A binder that docks against a helical protein surface has a chemical trade to make. Covering nonpolar side chains releases water and is usually favorable, but any polar or charged group covered along with them loses its water too and needs a new partner. The target here, an Fe2OG dioxygenase domain-containing protein, presents a site where aromatic, aliphatic and charged residues lie close together.

The target sequence is: MFSAEFAADLVSYLDTLGDSWWFNRKKINSIPTKGITECDYWFLGHNQMPMELRELLFHIAPKVEGAWLGEVLINRYEIGTGMPEHIDQAVYRYNMVIALNDNGDGITINGKFYQDVPGRATIFPIRSEPHEVPPVKNKRYVLIYLYE

The starting design, a 74-residue minibinder, is: MRRRDRRRDRDRRRRERDIIVTLDELADVLEFLMEELGFSVSELLELLKDMFENGRVKIEVDDRIYTIYLKRRR

The two are predicted to dock like this:
């Protein structure tokens, strides 16, 4: 979907954004599947990111048949952090996750680990697919699109 | 930050083209610049900033200058 070169360029840009743009989340805001809610990641939301970035990312979003793009956001994981297994709880129908780094980290969906490939999109329905981010071994950025 | 020198001459007029895009067409333009012309994220963001601030942006492709205007819905 995105080229590896574009993903790397995006990471370079995101690295220039100071922490004042990001919101640090210490608890997941979703349904924990194993009773663990503690996490530590940084969130750059649709309404908080620089306007130019939001517009770029929104306009180049992949098309999803029968669905409309609702939001774009970015999660940042510092070394050793991740997200416990959960099911998303939102008004949207689909969660599309696009890895931006190729550092050996990834996402586990329904118990299967998918190692990051920069620019590769993984899409799954909201409210049905347990997923987690195992503790990352390297700083990791993920671009997320939410469709309704 | 970096400005290109603007030159007012007859050669410039022959090299310039005006392109008007809707918001729906903007995605195709951004994808083209990204995939075919190799624009970086920073270049795309600056282009979008200029377009939203000024209603237009100039790009250079193969010695031709394109002025891209964003058509707003009225």
């Amino acid at each position: 979907m995105f080229s590896a070169e574009f993903a790397a360029d995006l990471v370079s840009y995101l690295d220039t954004l100071g922490d004042s743009w990001w919101f640090n989340r210490k608890k997941i805001n979703s349904i924990p599947t194993k009773g663990i809610t503690e996490c530590d990641y940084w969130f750059l939301g649709h309404n908080q990111m620089p306007m130019e970035l939001r517009e770029l990312l929104f306009h180049i979003a992949p098309k999803v048949e029968g669905a409309w793009l609702g939001e774009v956001l970015i999660n940042r994981y510092e070394i050793g952090t991740g997200m416990p297994e959960h099911i998303d709880q939102a008004v949207y129908r689909y969660n599309m996750v696009i890895a931006l780094n190729d550092n050996g980290d990834g996402i586990t969906i329904n118990g299967k680990f998918y190692q990051d490939v920069p620019g590769r999109a993984t899409i799954f329905p909201i409210r049905s697919e347990p997923h987690e981010v195992p503790p990352v071994k390297n700083k990791r950025y993920v671009l997320i699109y939410l469709y309704e | 930050m970096r400005r290109r020198d603007r030159r007012r001459d007859r050669d410039r007029r022959r090299r310039e083209r005006d392109i008007i895009v809707t918001l729906d067409e903007l995605a195709d333009v951004l994808e083209f610049l990204m995939e075919e012309l190799g624009f970086s994220v920073s270049e795309l963001l600056e282009l979008l900033k200029d377009m939203f601030e000024n209603g237009r942006v100039k790009i250079e492709v193969d010695d031709r200058i394109y002025t891209i205007y964003l058509k707003r819905r009225r």

All structures and binding outcomes described here come from computation, not from measurement. Each trial makes one or more replacements in the running best and is compared with it. At the outset the running best is the starting design, which has no reliably modelled position on the target.

Trial 1 combines A27N, in the binder's second helix, with S40R, in the loop that follows, and is predicted to be neutral. Both side chains become larger and can donate more hydrogen bonds, but the binder still cannot be placed with confidence, so there are no dependable contacts to interpret. The starting design stays.

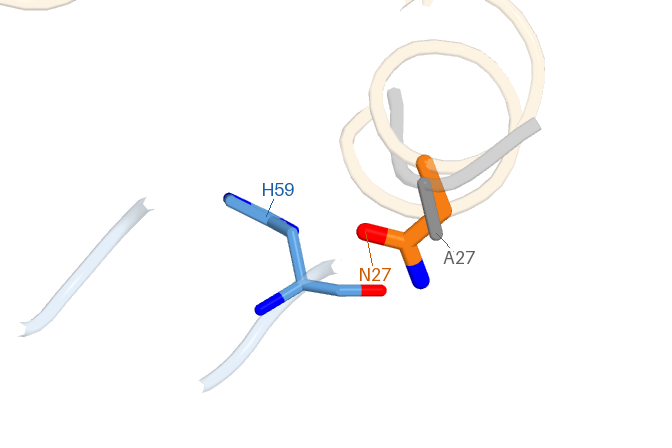
A27N near target His59, with the old side chain in gray, the new one in orange and the target in blue, as in all the close-ups. Dashes in these pictures mark polar contacts in a single prediction; the description keeps to bonds found in a majority of the models.

In trial 2, M34R is also predicted to be neutral. It swaps a flexible nonpolar side chain in the second helix for a positively charged one. The docking remains uncertain, so this says little about what the position prefers, and Met34 is retained.

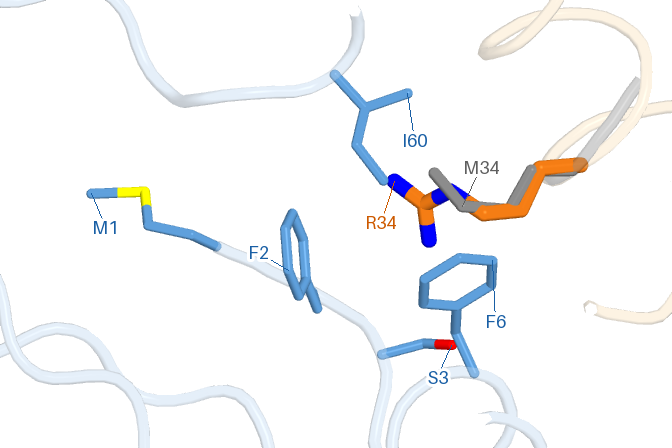
M34R with target Met1, Phe2, Ser3, Phe6 and Ile60.

Trial 3 introduces L45P into the third helix, and the prediction is deleterious. Neither version docks convincingly, so contacts cannot explain the difference. Proline lacks the backbone NH that a helix uses for hydrogen bonding, and it may distort this one. Leu45 stays.

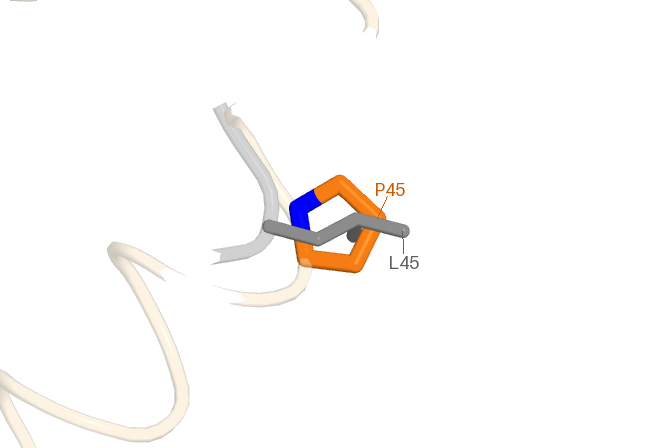
L45P, with the old binder laid onto the new pose and no target residue near enough to draw.

Trial 4 tests A27S, which is predicted to be beneficial. The binder now settles into a defined position, where Ser27 lies against target His59 and hydrogen-bonds to both its side chain and its backbone. A small hydroxyl probably suits this close approach, supplying a polar partner that alanine lacks with little added bulk. This design becomes the running best.

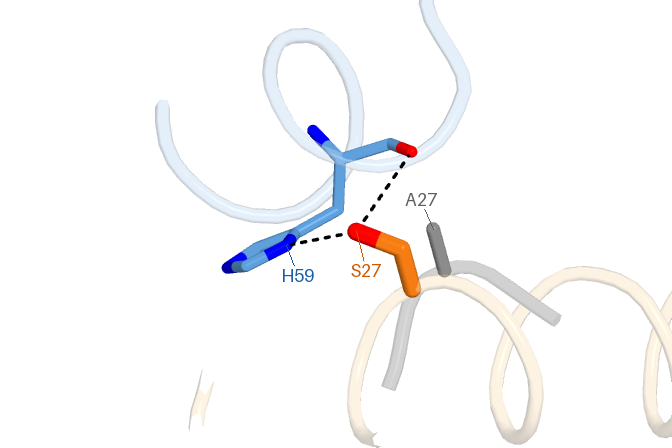
A27S beside target His59.

The L23E replacement of trial 5 is predicted to be beneficial too. Leucine and glutamate alike only graze target His59, so the contacts offer no explanation. One possibility is that a charged side chain is better suited to a largely exposed spot on the second helix. Glu23 is carried forward.

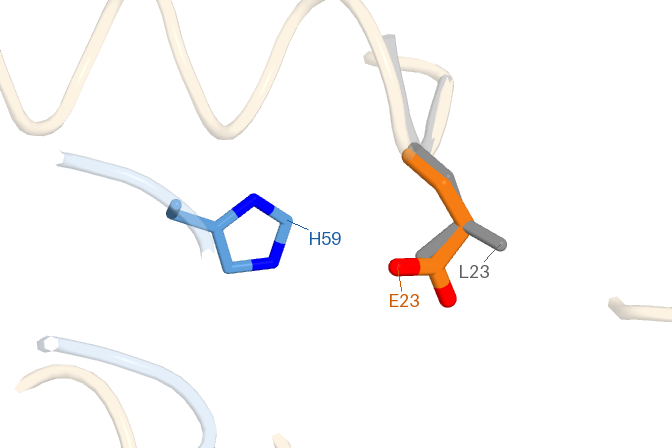
L23E near target His59.

For E35Q, in trial 6, the prediction is neutral. Neither the glutamate nor its uncharged amide counterpart keeps a lasting contact with the target, which suggests that this charge in the second helix matters little. The running best is unchanged.

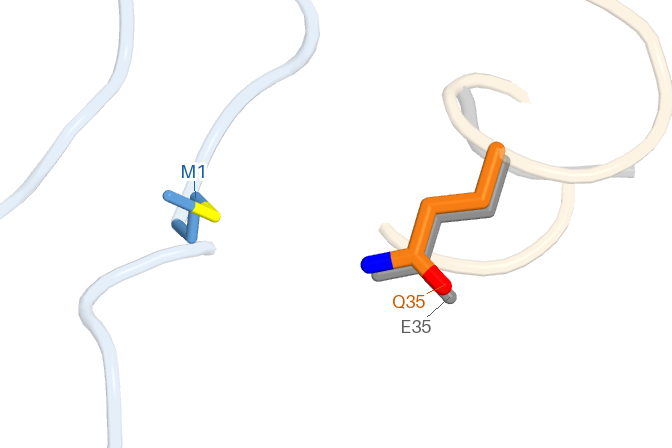
E35Q with target Met1.

Trial 7 pairs E31R with F52M, and together they are predicted to be beneficial. In the second helix, Glu31 simply rested against target Ile60, whereas Arg31 keeps that contact and adds hydrogen bonds to the backbone of His59 and Ala61. Arginine's long side chain ends in donors well suited to backbone carbonyls. In the third helix, binder Phe52 lay against target Glu55, while the more flexible Met52 meets target Met51 and Glu52. Either change could account for the gain, and both enter the running best.

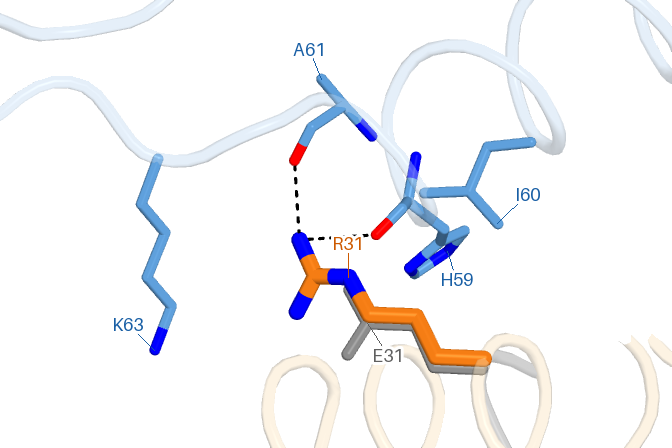
E31R with target His59, Ile60, Ala61 and Lys63.

In trial 8, S27N and R31I together are predicted to be strongly deleterious. Asn27 still touches and hydrogen-bonds to target His59, as serine did. Ile31 stays against Ile60 but cannot make arginine's hydrogen bonds to the target backbone. That loss is the visible change, yet the bulkier asparagine might also fit poorly, and this trial cannot separate the two. Neither is kept.

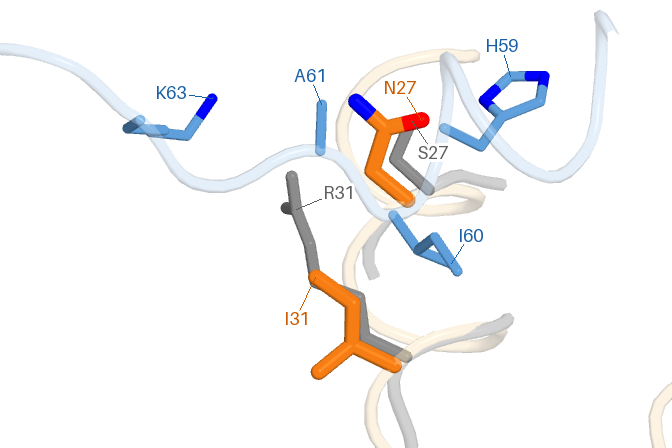
R31I and S27N with target His59, Ile60, Ala61 and Lys63.

Trial 9 makes F39I in the loop between the second and third helices, a change predicted to be deleterious. Phe39 has no persistent contact with the target, and Ile39 merely brushes target Asp9. The interface does not account for the result, so the ring may instead matter to the binder's own structure. Phe39 remains.

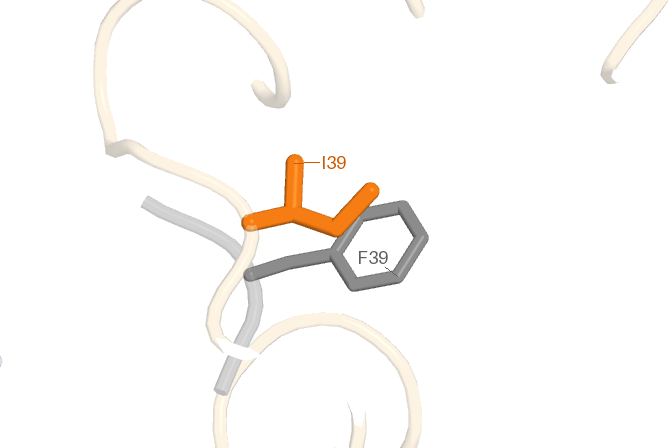
F39I, with no target residue within drawing range.

E23T and L45F, combined in trial 10, are predicted to be neutral. Thr23 skims target His59 just as glutamate did, and Phe45 covers the same target residues as leucine: Tyr13, Glu52, Leu53 and Leu56. Elsewhere, binder Asp28 gains a salt bridge to target Lys63, Arg31 meets that same lysine, and Leu48 reaches His59, while Val41 loses touch with Tyr13. Position 45 seems able to hold a larger hydrophobic group, although the two replacements could be offsetting each other. The running best stands.

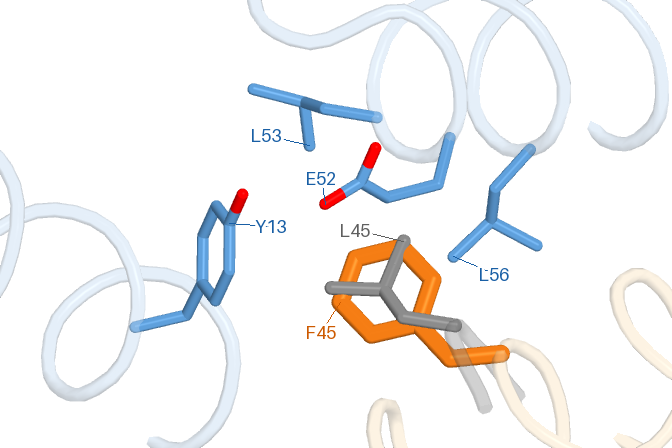
L45F among target Tyr13, Glu52, Leu53 and Leu56.

Trial 11 tries F39L, which is predicted to be deleterious. Like phenylalanine, leucine makes no sustained contact with the target here. Since both leucine and isoleucine fall short, hydrophobicity alone seems insufficient, and the ring's size or shape may help hold the binder's helices in place. The replacement is dropped.

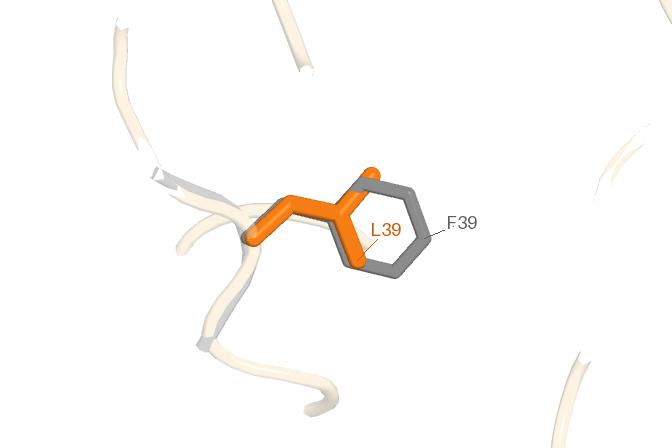
F39L, with no target residue close enough to appear.

Trial 12 brings together L30Y and S40D, with a deleterious predicted effect. Tyr30 in the second helix lies against target His59, as leucine did. Ser40 lightly touched target Asp9, and Asp40 lightly touches both Asp9 and Phe6. Binder Leu45 also loses its contact with target Leu53. Repulsion between the two aspartates, or a shift caused by the larger tyrosine, could be responsible. Both replacements are discarded.

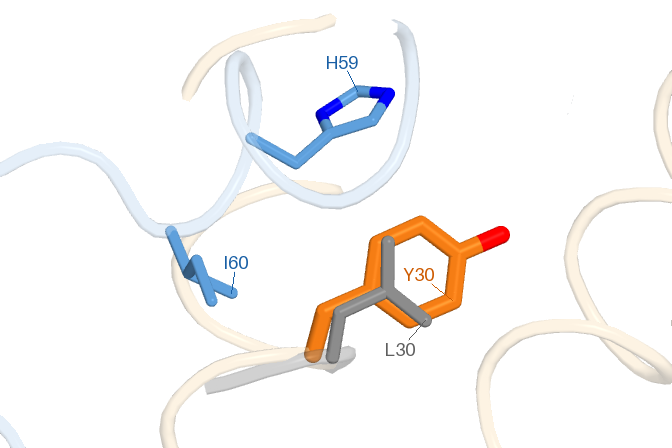
L30Y with target His59 and Ile60.

In trial 13, V41K in the third helix is predicted to be strongly deleterious. Val41 nestles among target Phe6, Asp9, Leu10 and Tyr13, and with lysine in its place the binder no longer has a trustworthy docked position. A long, charged side chain is probably hard to accommodate in this mostly nonpolar hollow, even with Asp9 nearby. Valine stays.

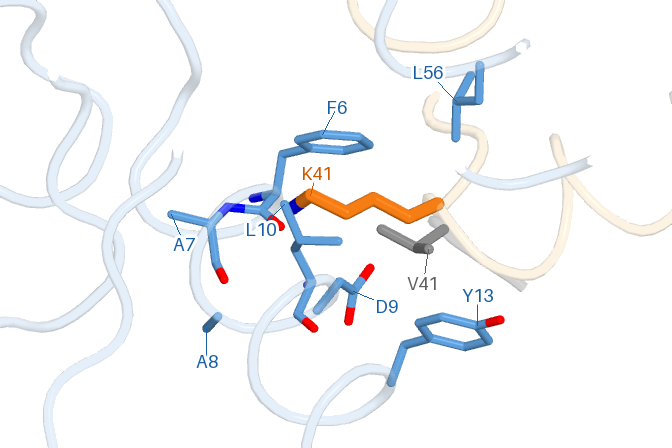
V41K, laid onto the earlier design's pose, with target Phe6, Ala7, Ala8, Asp9, Leu10, Tyr13 and Leu56.

Trial 14 examines V41T, and it is predicted to be deleterious. Threonine has nearly valine's shape, with a hydroxyl in place of one methyl group. It keeps the contacts with target Asp9, Leu10 and Tyr13 and adds a hydrogen bond to the Leu10 backbone, but it loses Phe6. The new bond apparently does not repay the lost nonpolar contact and the cost of taking a hydroxyl out of water. Val41 is again retained.

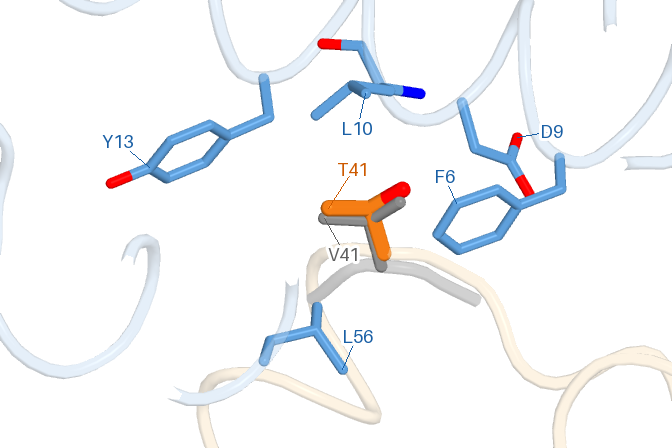
V41T with target Phe6, Asp9, Leu10, Tyr13 and Leu56.

The prediction for L48V, in trial 15, is beneficial. Leu48, in the third helix, pressed against target Glu55 and Leu56, and Val48 keeps both while adding Glu52. That a shorter side chain touches more of the target suggests that it lets the helices sit closer together. Val48 joins the running best.

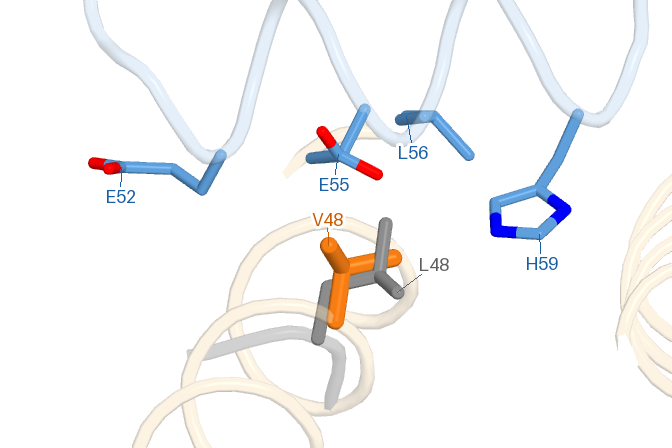
L48V with target Glu52, Glu55, Leu56 and His59.

Trial 16 reverses a charge with E35R and is predicted to be neutral. Glutamate had no stable partner on the target, and arginine makes only glancing contact with target Met1. Negative, uncharged and positive side chains have now performed similarly here, as expected for a position outside the interface. Glu35 is left in place.

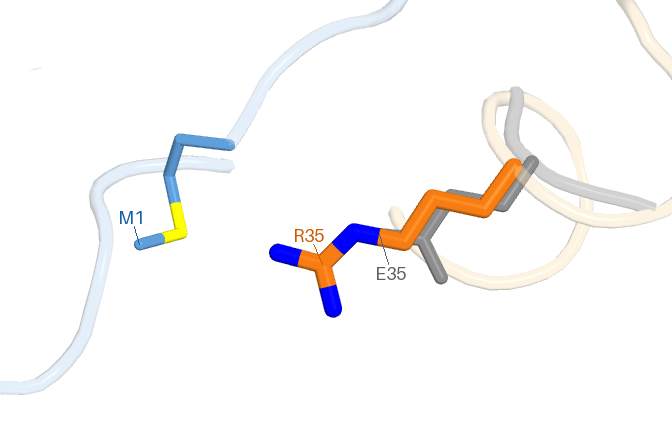
E35R near target Met1.

With L45K, trial 17 is predicted to be deleterious. Lysine keeps leucine's contacts with target Tyr13 and Leu53 but gives up Glu52 and Leu56, and binder Val48 and Met52 also lose contact with target Glu52. No salt bridge to that glutamate appears. The patch seems to prefer a broad nonpolar side chain, and a poor fit here may loosen the rest of the helix. Leu45 is kept.

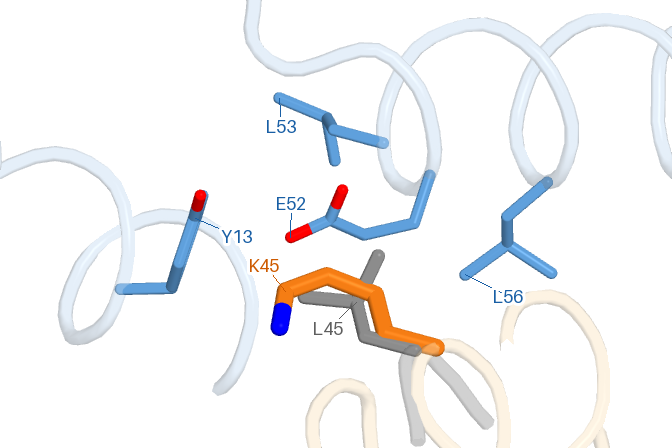
L45K with target Tyr13, Glu52, Leu53 and Leu56.

Trial 18 makes R31V, which is predicted to be neutral. Valine preserves the contact with target Ile60 and forfeits the hydrogen bonds to the His59 and Ala61 backbone, but it also removes a positive charge close to target Lys63. These effects may cancel. Arginine's hydrogen bonds thus look dispensable, which casts some suspicion on Asn27 in trial 8, although that trial used isoleucine and an earlier running best. Arg31 stays.

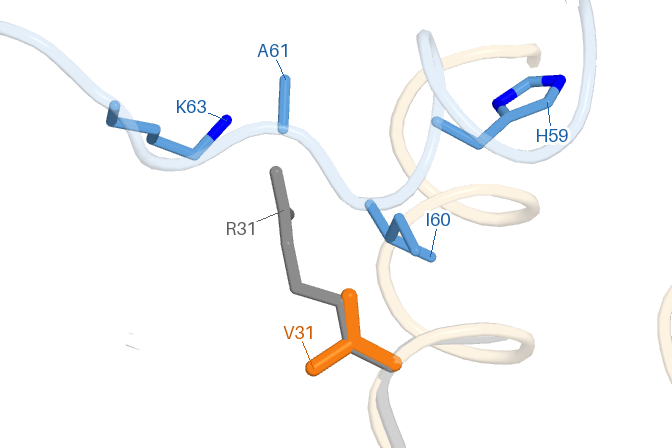
R31V with target His59, Ile60, Ala61 and Lys63.

The best design overall carries L23E, A27S, E31R, L48V and F52M. It has a confidently modelled interface and is predicted to bind far better than the starting design.

Its sequence is: MRRRDRRRDRDRRRRERDIIVTEDELSDVLRFLMEELGFSVSELLELVKDMMENGRVKIEVDDRIYTIYLKRRR

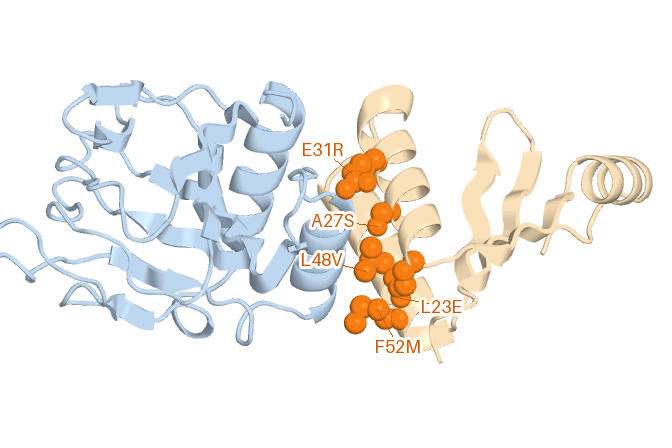
The whole final complex, with the target in pale blue, the binder in pale orange and the side chains that differ from the start as orange spheres.

For this target, the predictions favor two binder helices that present mostly nonpolar side chains, with a well-placed polar anchor. On the second helix, a small hydroxyl at position 27 hydrogen-bonds to target His59, while Leu26 and Leu30 lie against the same histidine. Met34 covers target Phe2, Phe6 and Ile60. Position 31 also contacts Ile60, and either arginine or valine serves there.

On the third helix, the predictions favor a compact hydrophobic residue at position 41, facing target Phe6, Leu10 and Tyr13, with its backbone hydrogen-bonded to Asp9. Leu44 adds contact with Phe6 and Leu56. Position 45 suits leucine, and possibly phenylalanine, against Tyr13, Leu53 and Leu56, while position 48 does better with valine than leucine. Binder Met52 extends the interface to target Met51, Glu52 and Glu55.

The changes to avoid, according to these predictions, are lysine or threonine at binder position 41, lysine or proline at 45, and aliphatic substitutes for Phe39, even though it has no steady target contact. The pairs S27N with R31I and L30Y with S40D are also disfavored. Nearby acidic residues do not make lysine a good choice on the nonpolar face, and an extra hydrogen bond there need not make up for lost hydrophobic contact.